Designing a minibinder against a BON domain-containing protein

The target was a BON domain-containing protein from Betaproteobacteria.

Target sequence: MQTACAPLIIGGAAVTAVALTEDRRSTGIFIDDEAIENRATLRAKTRFGSTIHLNVTSYNRHVLLSGEVPDEATKLAVEEEVRGSGNIAKIHNELVVGPNASLLSVSNDTRVTGVVKTRFLEANRFQANHVKVVTEAGTVYLLGIVKRSEADAAAQLASTTSGVRRVVKLFEYID

Starting binder sequence: MELPERVRRELRRFGFSDEAARRVYEEARDNPDEKEGLRDAVVFLYIESGGDERRFDRNMFAIYRFIRRLFEELR

The two are predicted to dock like this:
Amino acid sequence: MQTACAPLIIGGAAVTAVALTEDRRSTGIFIDDEAIENRATLRAKTRFGSTIHLNVTSYNRHVLLSGEVPDEATKLAVEEEVRGSGNIAKIHNELVVGPNASLLSVSNDTRVTGVVKTRFLEANRFQANHVKVVTEAGTVYLLGIVKRSEADAAAQLASTTSGVRRVVKLFEYID
Amino acid sequence: MELPERVRRELRRFGFSDEAARRVYEEARDNPDEKEGLRDAVVFLYIESGGDERRFDRNMFAIYRFIRRLFEELR
Repeated sequence: MQTACAPLIIGGAAVTAVALTEDRRSTGIFIDDEAIENRATLRAKTRFGSTIHLNVTSYNRHVLLSGEVPDEATKLAVEEEVRGSGNIAKIHNELVVGPNASLLSVSNDTRVTGVVKTRFLEANRFQANHVKVVTEAGTVYLLGIVKRSEADAAAQLASTTSGVRRVVKLFEYID
Repeated sequence: MELPERVRRELRRFGFSDEAARRVYEEARDNPDEKEGLRDAVVFLYIESGGDERRFDRNMFAIYRFIRRLFEELR
């Protein structure tokens, strides 16, 4: 009962606490996001192979494309391949033209993501798992369904993290 | 040996190896800067997860609370 009943409890504090702790995506959308990520990644890597470095992130069917491609034509071709991979609401094509990232750069991006997530937990000004964090070459992308105050807090925490060059807010707002 | 069974079991429950759990325990035991050590331990576990968003994000509050309490207990 206790593990399952929190979303169903109607009452002031209990309803508010449940809303603050739960993923703001429906379960169906969460499954769609995973399918989009997997299908798009597979299709793009099958077509373009090792000539690209691609990360596909989908949140509420808003898709972020990050990484490196060899030229502008390839950047557009990757976007078109991804657009065909599912029920996508929006694409943010943040691919850059340039050489693929080094293993050092990728390792550093993972560390930066970890620090940003930990700072969200430490600050406790919003539920950390309401904000998806993607770091690519020192740019931090923030996705989520959030209040504007939560977006501002997340962006401030990310922008003040060592190793972050730029923060890009890709939120959808509930207020 | 030196890794308390409670620490091993709890971190194993989150999907972390005994070696990762030992590293976190040693950090909690040995780092005189509790705040820095806590951040470093949580970041280390995120890296150890391979950036596994599903497993880490789902458990991140529980992981953070456990590690914070571990640091507090060892002071």

None of these binders was made or tested; all structures and binding effects are predictions.

Round 1 paired Met60→Val with Tyr64→Ala in the binder's fourth helix. Both original residues rested against the target's Leu121, with Met60 also reaching Ala128 and Tyr64 reaching Glu122. The pair was expected to hurt badly, and the starting design remained the parent sequence. The variant could not be placed reliably on the target, perhaps because the smaller side chains removed too much hydrophobic packing.

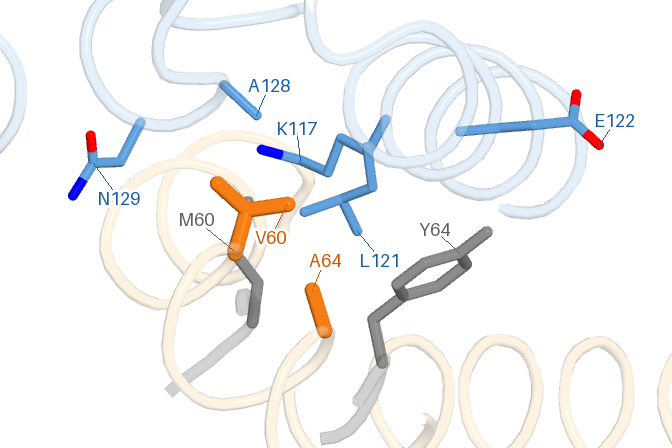
Met60→Val and Tyr64→Ala, overlaid on the earlier pose near target Leu121, Glu122 and Ala128, with old side chains gray, new ones orange and target residues blue. Here and below, any dashes link polar atoms that lie close in one sampled model; the discussion ignores those that don't recur across predictions.

Round 2 tried Ile47→Ala in the third helix, where isoleucine lay against the target's Arg111. This was expected to make little difference and was not kept. Alanine only grazed target Thr110, suggesting that the original packing contributed little.

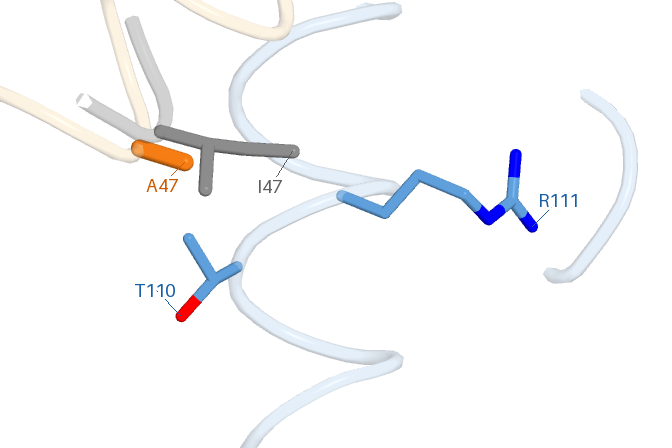
Ile47→Ala beside target Thr110 and Arg111.

Round 3 made Gly50→Pro in a binder loop, at a position with no lasting target contact. The substitution was expected to help and entered the parent sequence. Proline also stayed off the target, while binder Glu53 gained a salt bridge to target Lys132 and binder Phe61 left target Gln127. Proline restricts the backbone, so it may have steadied the loop between the contacting helices.

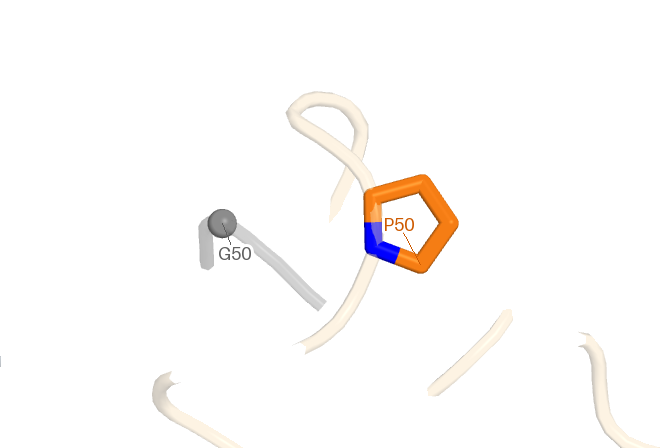
Gly50→Pro, with the old binder overlaid on the new pose and no target residue near enough to draw.

Round 4 introduced Tyr46→Gln in the third helix, where the ring lay across the target's Thr110, Thr113, Gly114 and Lys117. It was expected to hurt severely and was dropped. Glutamine still met Gly114 and hydrogen-bonded to Lys117, but lost the threonines. A broad ring probably suited the helix surface left open by glycine's lack of a side chain.

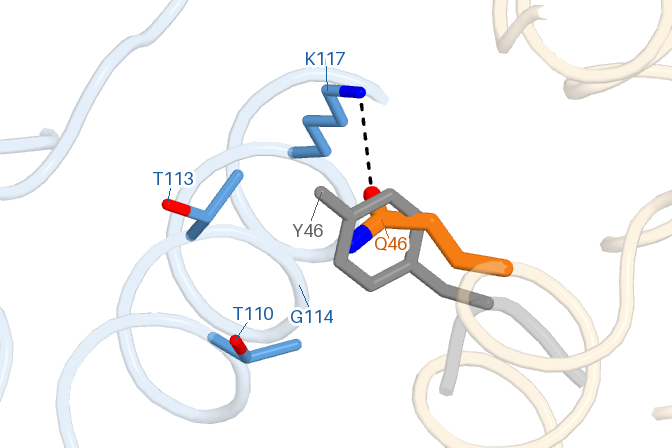
Tyr46→Gln against target Thr110, Thr113, Gly114 and Lys117.

Round 5 combined Arg13→Ala, Asp57→Met and Phe61→Tyr. Arg13, in the first helix, had no stable target contact; in the fourth, Asp57 formed a salt bridge with target Lys117 and Phe61 touched target Leu121. The set was expected to hurt greatly and was discarded. Met57 lay against target Lys117 and Asn129, while Tyr61 kept Leu121 and added packing and a backbone hydrogen bond at target Ala128. The binder shifted, losing contacts that included its Tyr46 against Lys117. Removing the negative charge was a plausible cause, though not an isolated one.

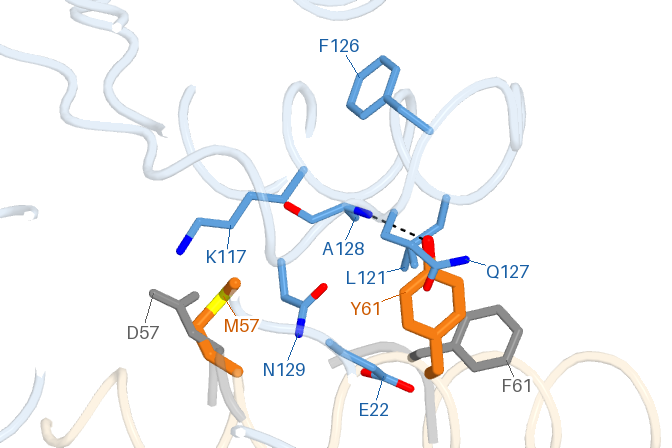
Asp57→Met and Phe61→Tyr near target Lys117, Leu121, Ala128 and Asn129.

Round 6 joined Arg13→Val, outside the interface, with Arg54→Asn in the fourth helix. Arg54 had leaned on the target's Glu34 and formed a salt bridge with Glu37. Little change was expected, so the parent sequence stood. Val13 made no lasting contact, and Asn54 hydrogen-bonded to target Glu34 and Lys132. Those bonds may have offset the loss of both the arginine's salt bridge and binder Glu53's bridge to Lys132.

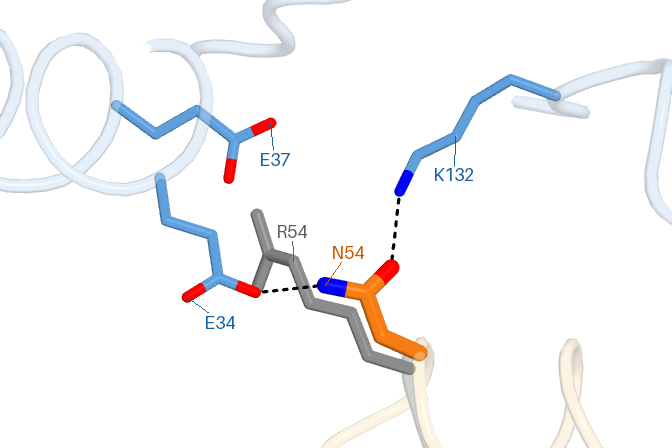
Arg54→Asn with target Glu34, Glu37 and Lys132.

Round 7 made Asp57→Asn alone, changing a salt-bridge partner of the target's Lys117. This was expected to hurt badly and was rejected. Asparagine hydrogen-bonded to Lys117, but binder Glu53 lost target Lys132, and binder Arg54 lost target Glu34 and Glu37. Because asparagine is nearly the same size as aspartate, the result pointed to a need for the charge itself.

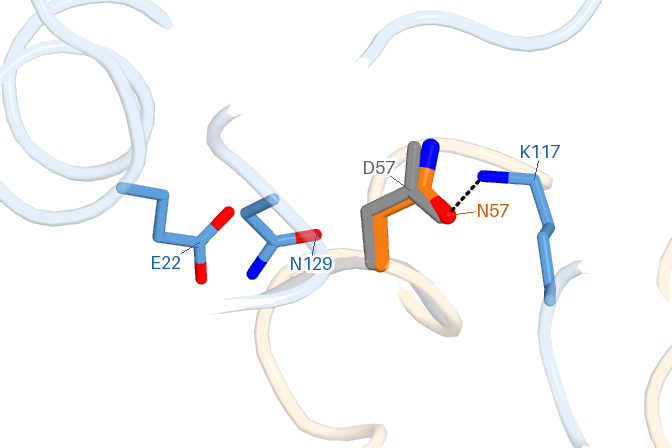
Asp57→Asn near target Lys117 and Asn129, with the old binder overlaid on the new pose.

Round 8 brought Met60→Leu, Phe61→Asn and Tyr64→His. All the original residues touched the target's Leu121, with Met60 also meeting Ala128 and Asn129, and Tyr64 meeting Glu122. Together they were expected to hurt substantially, and none was kept. Leu60 met target Lys117 and Leu121 but lost Ala128 and Asn129, Asn61 merely brushed Leu121, and His64 retained tyrosine's partners. Binder Arg39 also left target Thr118. A smaller, more polar cluster probably covered the leucine less well.

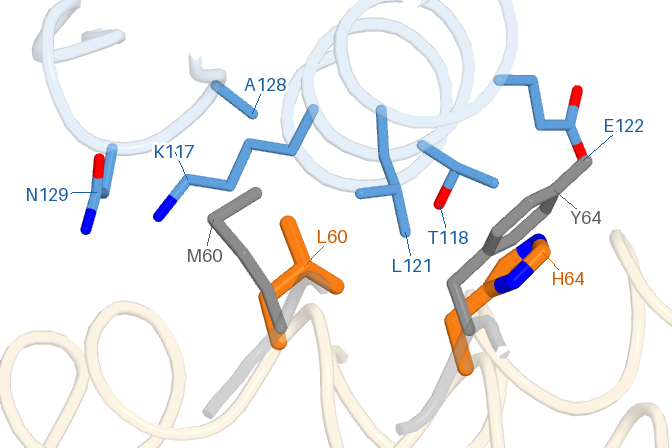
Met60→Leu and Tyr64→His around target Lys117, Leu121, Glu122 and Ala128.

Round 9 combined Val42→Ile in the third helix with Phe61→Ile. The old residues touched the target's Thr118 and Leu121, respectively. The pair was expected to help and joined the parent sequence. Ile42 stayed on Thr118, while Ile61 settled against target Gln127. Either might have fitted more snugly, but the contacts gave no clear explanation.

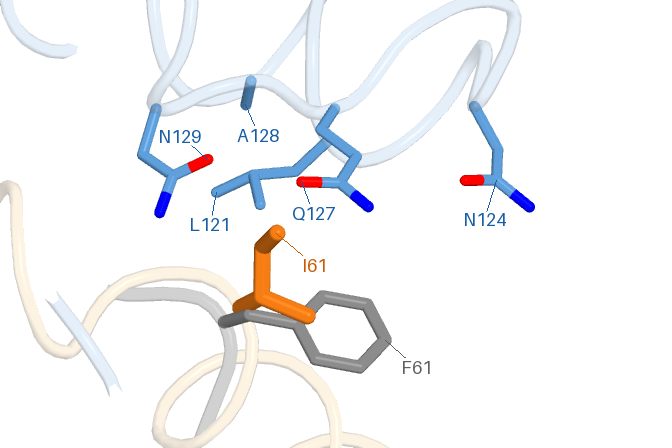
Phe61→Ile near target Leu121, Gln127 and Ala128.

Round 10 tried Ile42→Val, restoring the original side chain against the target's Thr118. It was expected neither to help nor to hurt, and Ile42 stayed. Valine held the same contact, suggesting that the previous gain came mainly from Phe61→Ile.

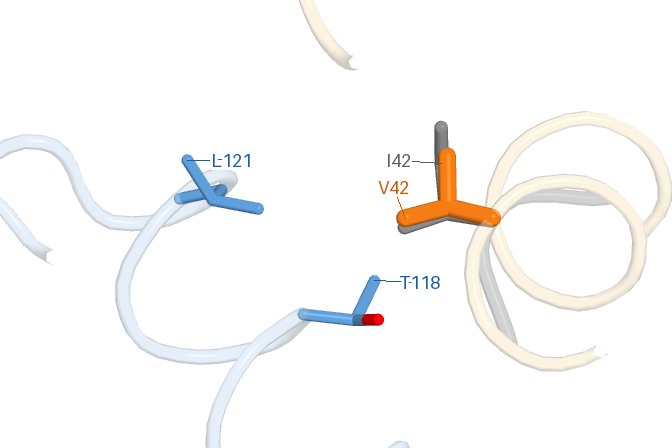
Ile42→Val beside target Thr118 and Leu121.

Round 11 made Met60→Ile and Ile61→Gln. Met60 had contacted the target's Leu121, Ala128 and Asn129, and Ile61 its Gln127. These substitutions were expected to hurt and were set aside. Ile60 kept methionine's partners and added target Lys117, but Gln61 only skimmed the surface, and binder Tyr64 lost target Glu122. Branching at position 60 or polarity at 61 may have loosened the local fit.

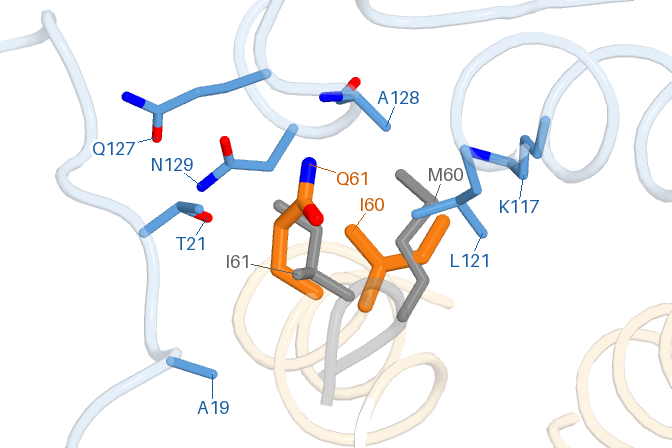
Met60→Ile and Ile61→Gln near target Lys117, Leu121, Gln127, Ala128 and Asn129.

Round 12 introduced Arg54→Leu, where arginine now formed salt bridges with the target's Glu34 and Glu37. The change was expected to hurt, so arginine remained. Leucine found no stable contact, and binder Glu53 lost its bridge to target Lys132. Unlike the earlier asparagine, leucine offered no side-chain hydrogen bonds to this charged patch, which likely explained the difference.

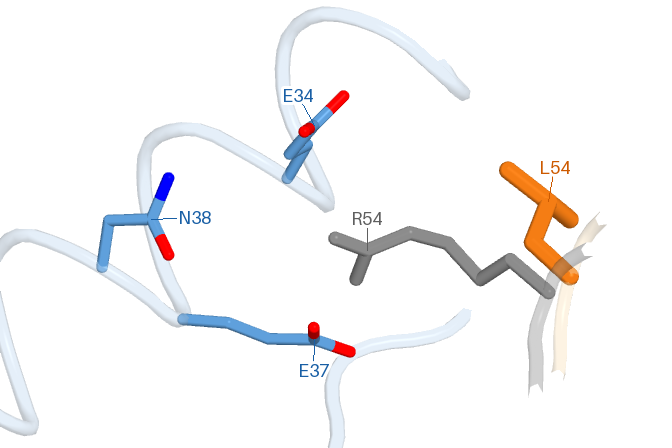
Arg54→Leu facing target Glu34, Glu37 and Asn38.

Round 13 placed Asp40→Glu, Ile42→Met and Ile47→Glu in the third helix. Asp40 had no lasting contact, while Ile42 touched the target's Thr118 and Ile47 its Arg111. The combination was expected to help and became the parent sequence. Glu40 formed a salt bridge with Arg111, Met42 stayed on Thr118, and Glu47 grazed target Thr110 and Arg111. Binder Val43 gained packing against Arg111, although binder Glu53 lost target Lys132. Glutamate's longer reach at position 40 was a plausible benefit, but no substitution could be credited alone.

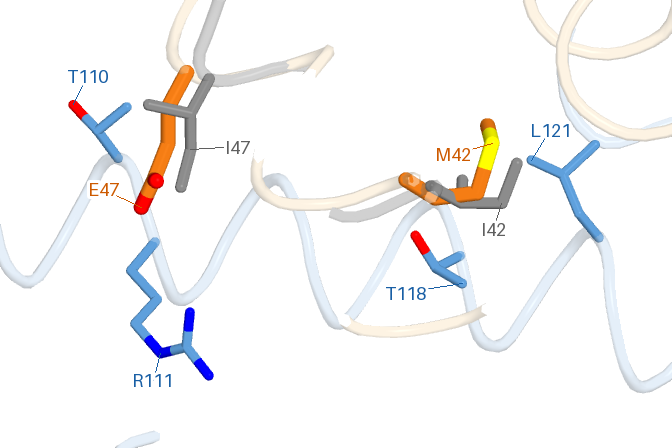
Ile42→Met and Ile47→Glu near target Thr110, Arg111 and Thr118.

Round 14 made Tyr64→Thr, replacing the ring that rested on the target's Leu121 and Glu122. This was expected to hurt severely and was dropped. Threonine scarcely reached Leu121, and binder Ile61, which by then lay against that leucine, lost its contact too. As with alanine earlier, a short side chain seemed unable to cover this patch.

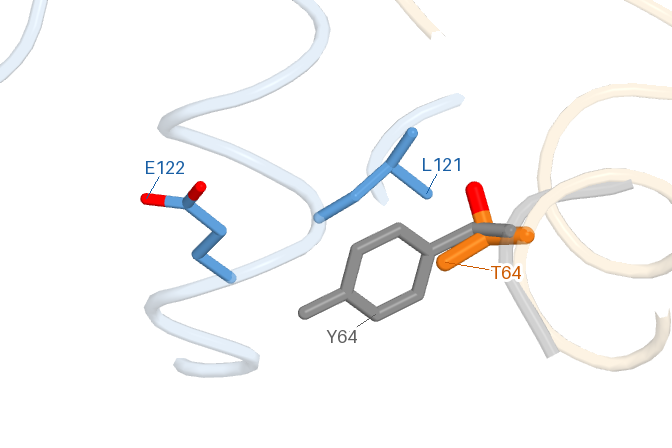
Tyr64→Thr beside target Leu121 and Glu122.

Round 15 combined Glu2→Pro in a binder loop, Glu19→Ala in the second helix and Ile61→Asn. Neither glutamate had a steady target partner, while Ile61 touched target Leu121. The expected effect was roughly neutral, leaving the parent sequence unchanged. Pro2 and Ala19 stayed off the target, and Asn61 lightly brushed its Leu121, Gln127, Ala128 and Asn129. Position 61 apparently tolerated a polar residue here, unless the other substitutions masked a cost.

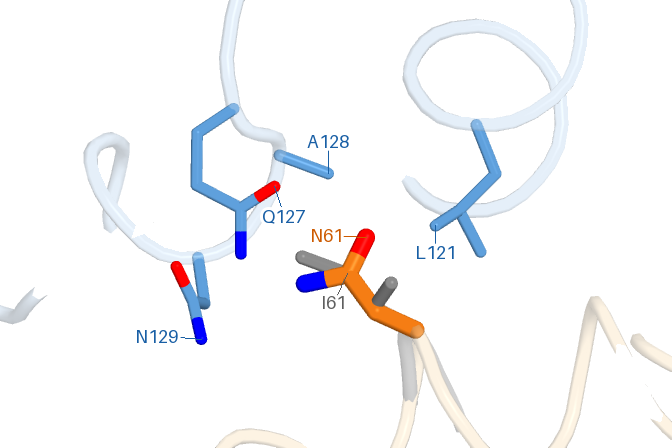
Ile61→Asn near target Leu121, Gln127, Ala128 and Asn129.

The best design came from round 13 and carried Asp40→Glu, Val42→Met, Ile47→Glu, Gly50→Pro and Phe61→Ile. Together these were expected to help greatly relative to the start, and the interface was predicted with confidence.

Final binder sequence: MELPERVRRELRRFGFSDEAARRVYEEARDNPDEKEGLREAMVFLYEESPGDERRFDRNMIAIYRFIRRLFEELR

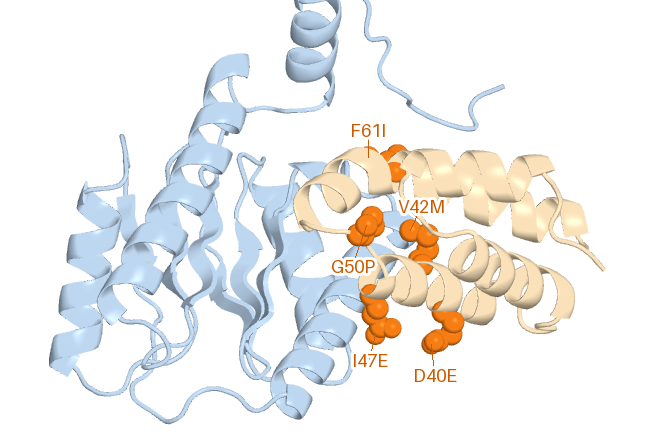
The final complex, with the target pale blue, the binder pale orange and side chains that differ from the start as orange spheres.

The predictions favored a binder with large aromatic side chains on its third and fourth helices: Tyr46 over the target's Gly114 and its neighbors, and Tyr64 over Leu121 and Glu122. Binder Met60 and Ile61 completed the packing around Leu121, although Met60 was never changed alone and position 61 seemed more forgiving. Nonpolar side chains at binder positions 42 and 43 covered target Thr118 and Val115, and proline was preferred at loop position 50.

Among polar contacts, the predictions favored a negative charge at binder position 57 for target Lys117, and arginine or a hydrogen-bonding alternative at 54 for the patch around target Glu34 and Glu37. The best design also paired binder Glu40 with target Arg111, Glu53 with target Lys117, and Arg39 with target Glu122, though their separate contributions were not established. The changes to avoid were replacing either tyrosine with a smaller side chain, neutralizing Asp57, and putting a hydrophobic residue at position 54.